Biochemist: The target is thioredoxin domain-containing protein 17 from Atta: MVPSIERRYVQGYEKFLEITNLGSPEQPNYVLFTGTKLPDTGKSWCSDCVEAEPFIETGFADAPQGTILLTVEVGNRAFWKDPNCPFRTNRCTRLKVLPTLVKWRTEKRLEGDQLLNSDLIEMLLSDVDAD

The starting nanobody, numbered sequentially, is: QVQLVESGGGLVQPGGSLRLSCAASGFTISDYLMSWVRQAPGEGFEWVSSIVDTGYVVDGDSAKGRFTTSRDDAKNTLYLQMSNLQPEDTGVYYCATQGFAYYPGGLDSWGQGTQVTVSS

This is the structural model for those sequences.
Amino acid sequence: MVPSIERRYVQGYEKFLEITNLGSPEQPNYVLFTGTKLPDTGKSWCSDCVEAEPFIETGFADAPQGTILLTVEVGNRAFWKDPNCPFRTNRCTRLKVLPTLVKWRTEKRLEGDQLLNSDLIEMLLSDVDAD
Amino acid sequence: QVQLVESGGGLVQPGGSLRLSCAASGFTISDYLMSWVRQAPGEGFEWVSSIVDTGYVVDGDSAKGRFTTSRDDAKNTLYLQMSNLQPEDTGVYYCATQGFAYYPGGLDSWGQGTQVTVSS
């Protein structure tokens, strides 16, 4: 079944900045930060990210038509573990754990094992900005 | 009050150079991602470059090899050094900051722009 949402994928910090810059007319609604997939297995080196994948996929199956989900593969494990990793040090992302799912341009995010909770994912995705 | 003021635009011949400045007030630019964007008449915005809070610069395709983005934290000022300008570089250049979802209320402000015209 083809999902009703638009999925976009980038690898690395530079591509993340390019696709989310202010000049882009079509910003994502949600951004998922995850560990890069290994060429040997096709799975992320981040076991927590792999574990969360089915919960995230299930949550987005019911997302409104036209929802844009950007998946950012942050890099390999060594890059992520470096305390100077730009995803960790950038004031606007300040990632501490993978996976992290962000409702883009809001303060709302789910981190790590929160993404194993289908109710939390459903709440994040159904939370309409009435404000 | 957040304010961004661009300057340094003007008329230049093809192959020429200009240095744009963006003076910021009401916030510390080294705390945020800062960007240059441009708009040709009747066109959408085109991302030119960004500098993140740690000083790392990411260039868009139009900037690679010709433009250099830098920041003077003591003056709270963003710069764009443009070289080898061509007619397709003509447009209004804006500096801007964008908030990311991690920070409440993210800072999303634009300057009024400075006109760059490249014409023989």

Structural biologist: All the structures and outcomes here are computed, and none has been checked at the bench.

Biochemist: The binder's Tyr103, in CDR3, lies against the target's Arg91 and Cys92. Is Tyr103Val predicted to bind more strongly?

Structural biologist: No, it appears comparable, so the parent sequence stays. The binder shifts, bringing valine against target residues 105 to 107. Its Tyr102 gains a hydrogen bond to Arg91 while its Gln98 loses one to the target's Thr20, so gains and losses may cancel.

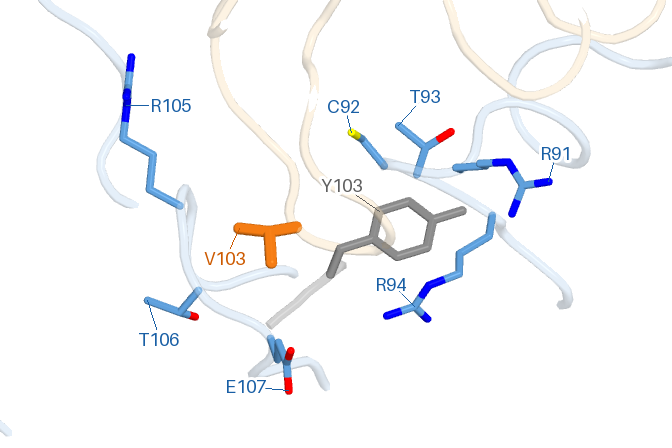
Tyr103Val near the target's Arg91, Cys92 and Arg105 to Glu107, with the old side chain gray, the new one orange and target residues blue. Here and below, any dashes link polar atoms that lie close in one sampled model; the description keeps to bonds found in a majority of the models.

Biochemist: Asp31 in CDR1 makes a salt bridge and a backbone hydrogen bond with the target's Arg91. Asp53 in CDR2 touches Asn90 and Arg91, hydrogen-bonding to the latter's backbone. What happens to binding with Asp31Phe + Asp53Thr?

Structural biologist: It is predicted to go down, and no reliable complex emerges. Removing two negative charges beside an arginine could be responsible.

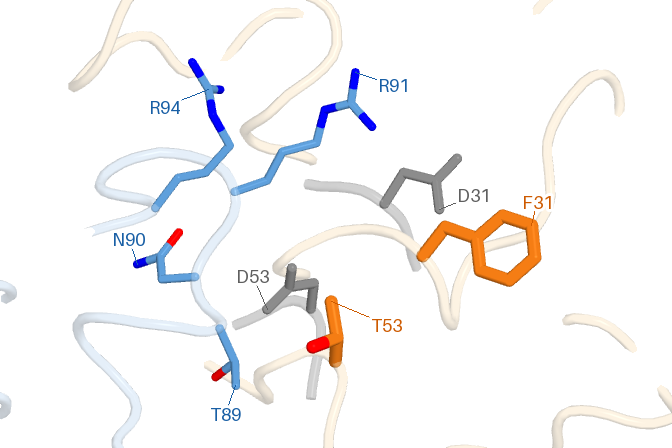
Asp31Phe + Asp53Thr, with the target's Thr89, Asn90, Arg91 and Arg94.

Biochemist: Ala101 in CDR3 touches the target's Val102, Trp104 and Thr106, and pairs backbones with Glu107. Suppose Asp53Leu + Ala101Asn were present. Would the binder be poorer?

Structural biologist: Yes, the prediction is poorer, again without a trustworthy placement. Leucine cannot make the aspartate's side-chain hydrogen bond, though asparagine may contribute too.

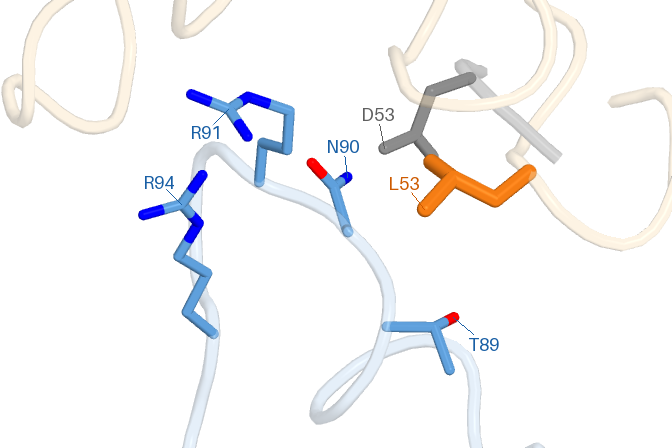
Asp53Leu, with the target's Thr89, Asn90, Arg91 and Arg94.

Biochemist: Val52 in CDR2 rests on the target's Tyr13. Is Val52Gln something I'd regret ordering?

Structural biologist: No, predicted binding improves greatly, and this becomes the parent sequence. Glutamine keeps that contact and hydrogen-bonds to the target's Tyr13 and Thr89. Its longer, polar side chain probably satisfies partners that valine cannot. The binder's Phe45, Phe100 and Tyr102 also gain contacts.

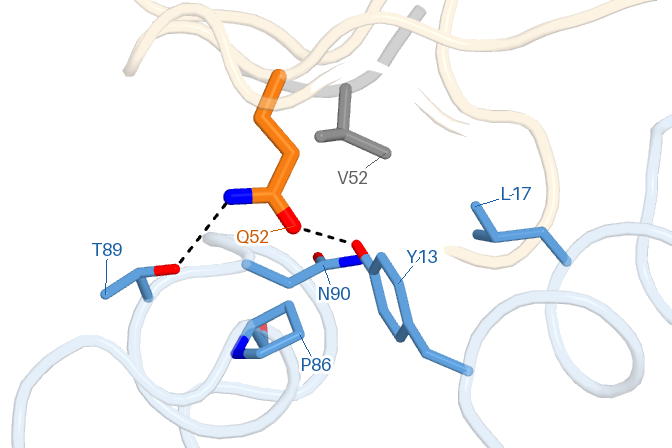
Val52Gln, with the target's Tyr13, Pro86, Thr89 and Asn90.

Biochemist: In CDR3, Ala96 grazes the target's Leu22, and Ala101 now only brushes Cys92 and Arg105. Does Ala96Thr + Ala101Pro gain affinity?

Structural biologist: Yes, modelled affinity improves, and both substitutions are kept. Threonine still grazes Leu22, and proline just reaches the target's Arg94. Those contacts explain little; proline may stiffen the loop, but the two effects cannot be separated.

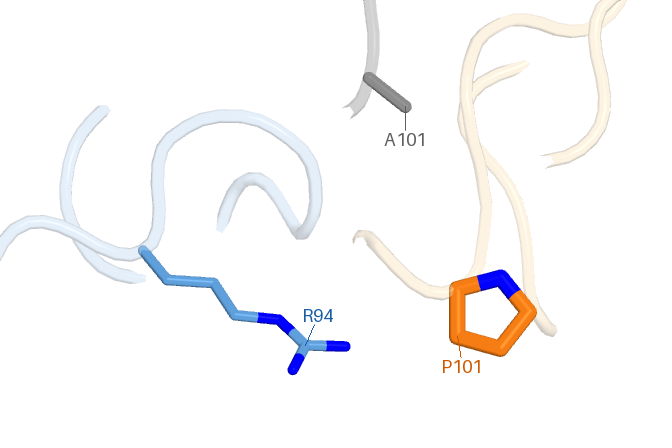
Ala101Pro near the target's Arg94, with the old binder laid onto the new pose.

Biochemist: Gln52 hydrogen-bonds to the target's Tyr13 and Thr89, while Gln98 in CDR3 leans on Leu22. How should Gln52Ile + Gln98Glu rank against the parent sequence?

Structural biologist: Below it in predicted binding. Glutamate gains a salt bridge to the target's Arg105 and a hydrogen bond to Leu22's backbone. Isoleucine touches Tyr13, Pro86 and Asn90 but forfeits both hydrogen bonds, which may outweigh those gains.

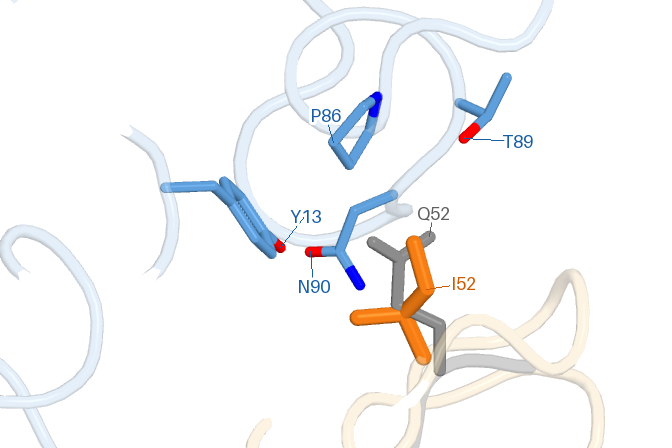
Gln52Ile, with the target's Tyr13, Pro86, Thr89 and Asn90.

Biochemist: Thr96 skims the target's Leu22, and Tyr103 skims Glu107. Is Thr96Leu + Tyr103Met predicted to bind more strongly?

Structural biologist: No, it appears to bind more weakly. Leucine sits more fully against Leu22, while methionine finds no lasting partner. The contacts offer no clear explanation.

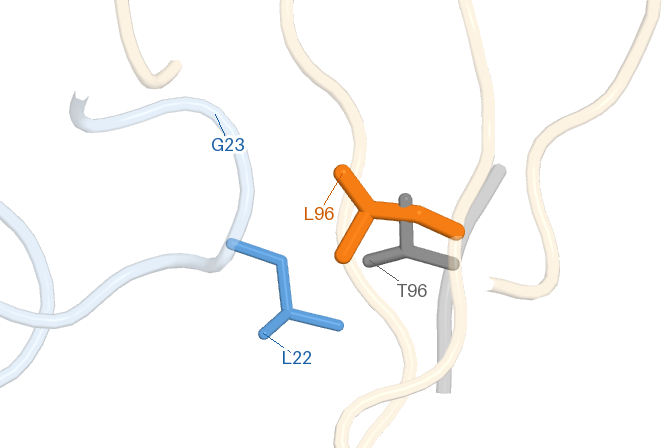
Thr96Leu, with the target's Leu22 and Gly23.

Biochemist: Gln98 touches the target's Leu22, and Tyr102 in CDR3 touches Arg91. What happens to binding with Gln98Met + Tyr102Pro?

Structural biologist: It likely goes down. Methionine reaches the target's Phe16, Asn21, Cys92 and Trp104, but proline makes no stable contact. The binder shifts, its Phe45 leaving Gly23 and its Asp108 leaving Leu22, so the new packing may come at the expense of the old.

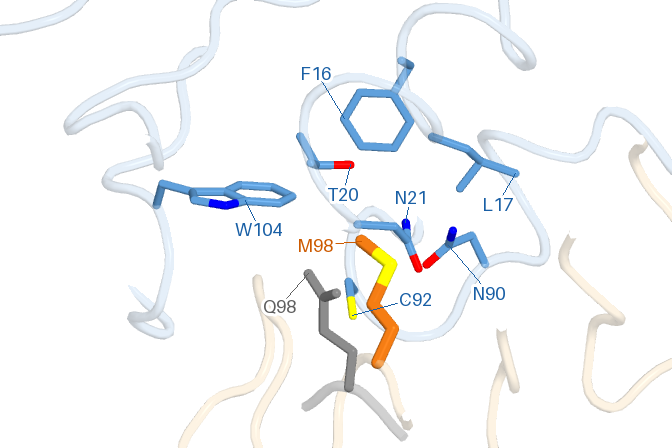
Gln98Met, with the target's Phe16, Asn21, Cys92 and Trp104.

Biochemist: Ser50 in CDR2 hardly reaches the target's Leu17. Asp108 in CDR3 touches Leu22 and forms a salt bridge with Arg105. Would Ser50Phe + Asp108Ser make a poorer binder?

Structural biologist: Yes, a far poorer one by prediction. Phenylalanine meets Tyr13 and Leu17, but serine loses both of the aspartate's contacts. The binder moves, and its Phe45, Gln98 and Trp110 let go of the target's Leu22 and Gly23. Added bulk, the lost salt bridge or both could be responsible.

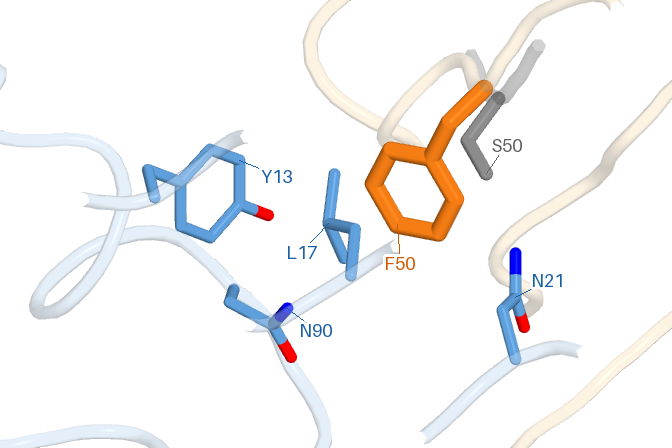
Ser50Phe, with the target's Tyr13, Leu17, Asn21 and Asn90.

Biochemist: Asp31 now only brushes the target's Arg91, and Gln98 rests on Leu22. Would I regret ordering Asp31Leu + Gln98Leu?

Structural biologist: Probably; predicted binding gets much worse. Leu31 still brushes Arg91 but lacks a complementary charge. Leu98 touches the target's Cys92 instead of Leu22, which the binder's Asp108 also leaves. Loosening the hold on Leu22 may be part of the cost.

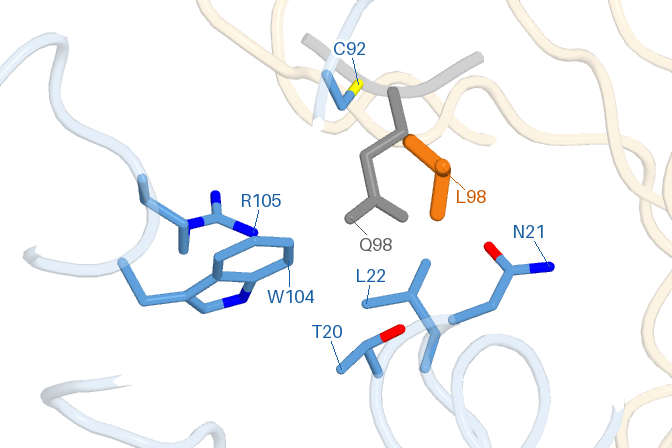
Gln98Leu, with the target's Thr20, Leu22, Cys92 and Trp104.

Biochemist: Gly55 in CDR2 has no consistent target contact, and Phe100 in CDR3 lies on the target's Cys92. Does Gly55Asp + Phe100Pro gain affinity?

Structural biologist: Yes, computed affinity improves, and both join the parent sequence. Aspartate makes no lasting contact, while proline settles against Arg91, which the binder's Asp53 leaves. Its Leu33 and Pro101 gain contacts with the target's Leu17 and Arg105, respectively. Consecutive prolines may fix a useful loop shape, though neither substitution is assessed alone.

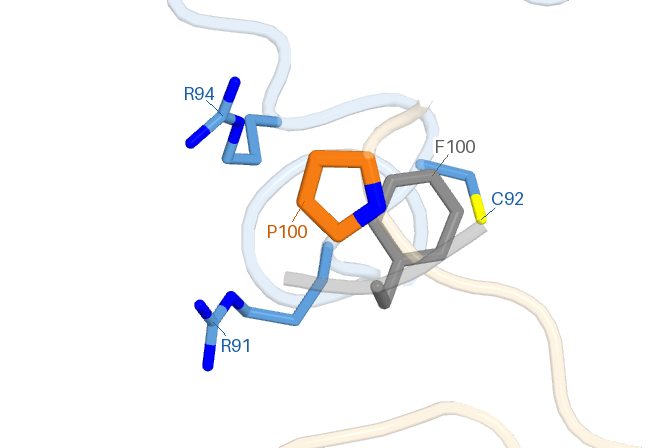
Phe100Pro, with the target's Arg91, Cys92 and Arg94.

Biochemist: Thr97 in CDR3 lightly touches the target's Leu22. How should Thr97Phe rank against the parent sequence?

Structural biologist: Far below it in predicted binding. The ring finds no stable target contact. The binder's Gln98 loses its hydrogen bond to Thr20's backbone, and its Leu33 leaves Leu17. The bulk probably distorts the base of CDR3.

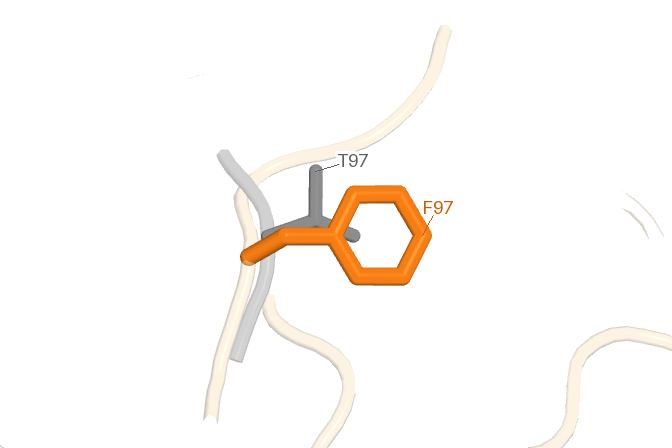
Thr97Phe, with no target residue close enough to draw.

Biochemist: Ser30 in CDR1 has no regular partner on the target. Is Ser30Asp predicted to bind more strongly?

Structural biologist: No, it appears comparable and is not kept. Aspartate finds no partner either, presumably leaving the interface undisturbed.

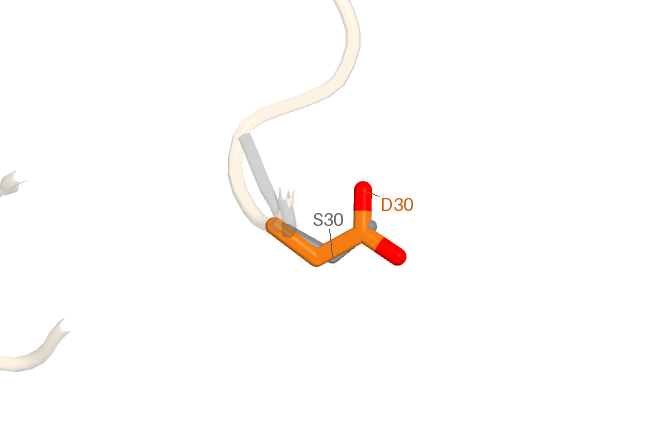
Ser30Asp, with no target residue near enough to show.

Biochemist: Val58 in CDR2 sits against the target's Tyr13, Glu14 and Leu17, while Tyr103 now has no steady contact. What happens to binding with Val58Met + Tyr103Trp?

Structural biologist: It likely goes down. Methionine touches the same three residues, and tryptophan stays unengaged. Compact valine might suit that helix better, but the contacts do not account for the drop.

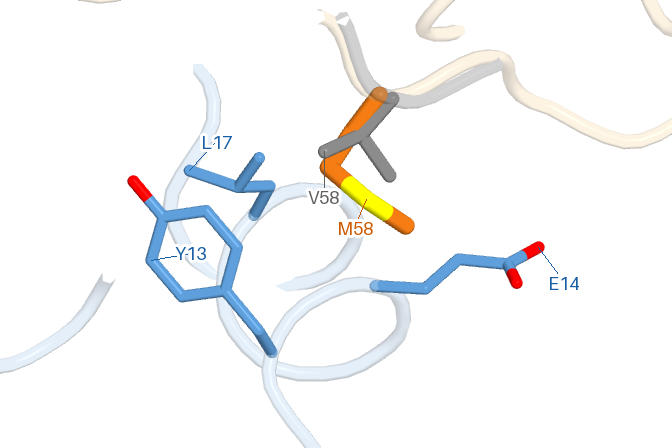
Val58Met, with the target's Tyr13, Glu14 and Leu17.

Biochemist: Gln52 now hydrogen-bonds to the target's Tyr13, Thr89 and the backbone of Pro86, and Tyr102 touches Glu107. Suppose Gln52Ile + Tyr102Phe were present. Would the binder be poorer?

Structural biologist: Yes, much poorer in the model. Phenylalanine keeps the Glu107 contact. Isoleucine touches Tyr13, Pro86 and Asn90 but loses all three hydrogen bonds, the likelier cause, although the tyrosine's hydroxyl disappears too.

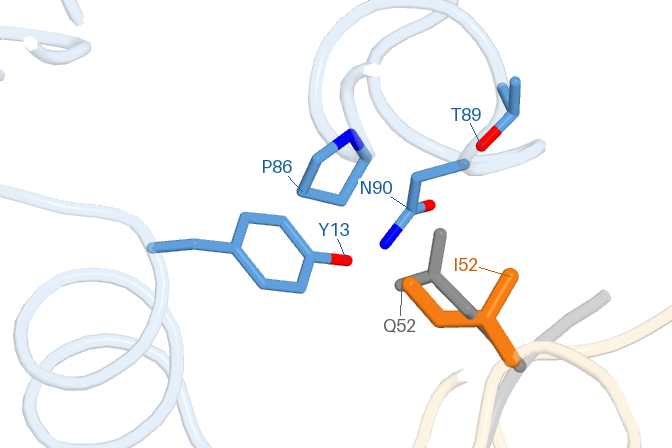
Gln52Ile, with the target's Tyr13, Pro86, Thr89 and Asn90.

Biochemist: Which design is best overall?

Structural biologist: The mutant carrying Val52Gln + Gly55Asp + Ala96Thr + Phe100Pro + Ala101Pro, predicted to bind far better than the start: QVQLVESGGGLVQPGGSLRLSCAASGFTISDYLMSWVRQAPGEGFEWVSSIQDTDYVVDGDSAKGRFTTSRDDAKNTLYLQMSNLQPEDTGVYYCTTQGPPYYPGGLDSWGQGTQVTVSS

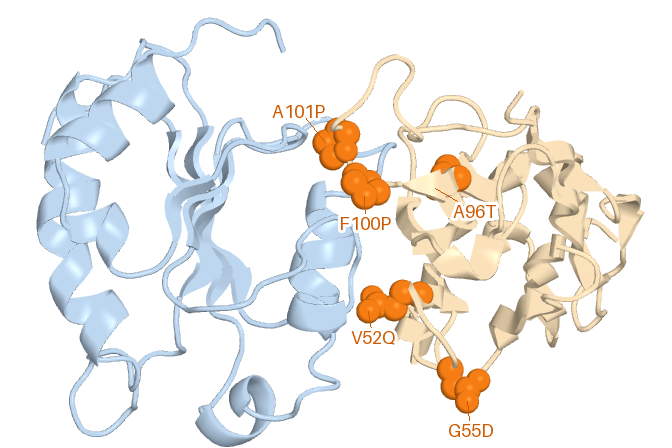
The final complex, with the target pale blue, the binder pale orange and side chains that differ from the start as orange spheres.

Biochemist: What does this target want from a binder?

Structural biologist: Most clearly, the predictions favor glutamine at binder position 52, hydrogen-bonding to the target's Tyr13, Thr89 and Pro86. Nearby, the binder's Leu33, Trp47, Tyr56 and Val58 provide hydrophobic and aromatic cover for the helix bearing Tyr13 and Leu17.

The target's Leu22 and Gly23 are held by the binder's Phe45, Thr96, Gln98, Asp108 and Trp110, with Gln98 also hydrogen-bonding to Thr20 and Asp108 pairing with Arg105. Prolines at binder positions 100 and 101 suit the surface around Arg91 and Arg105, though their evidence comes from paired substitutions.

The predictions argue against a bulky ring at 97 and, less directly, against hydrophobic replacements for the binder's Asp31, Gln52, Asp53 or Gln98. They also disfavor extra packing that costs the hold on Leu22.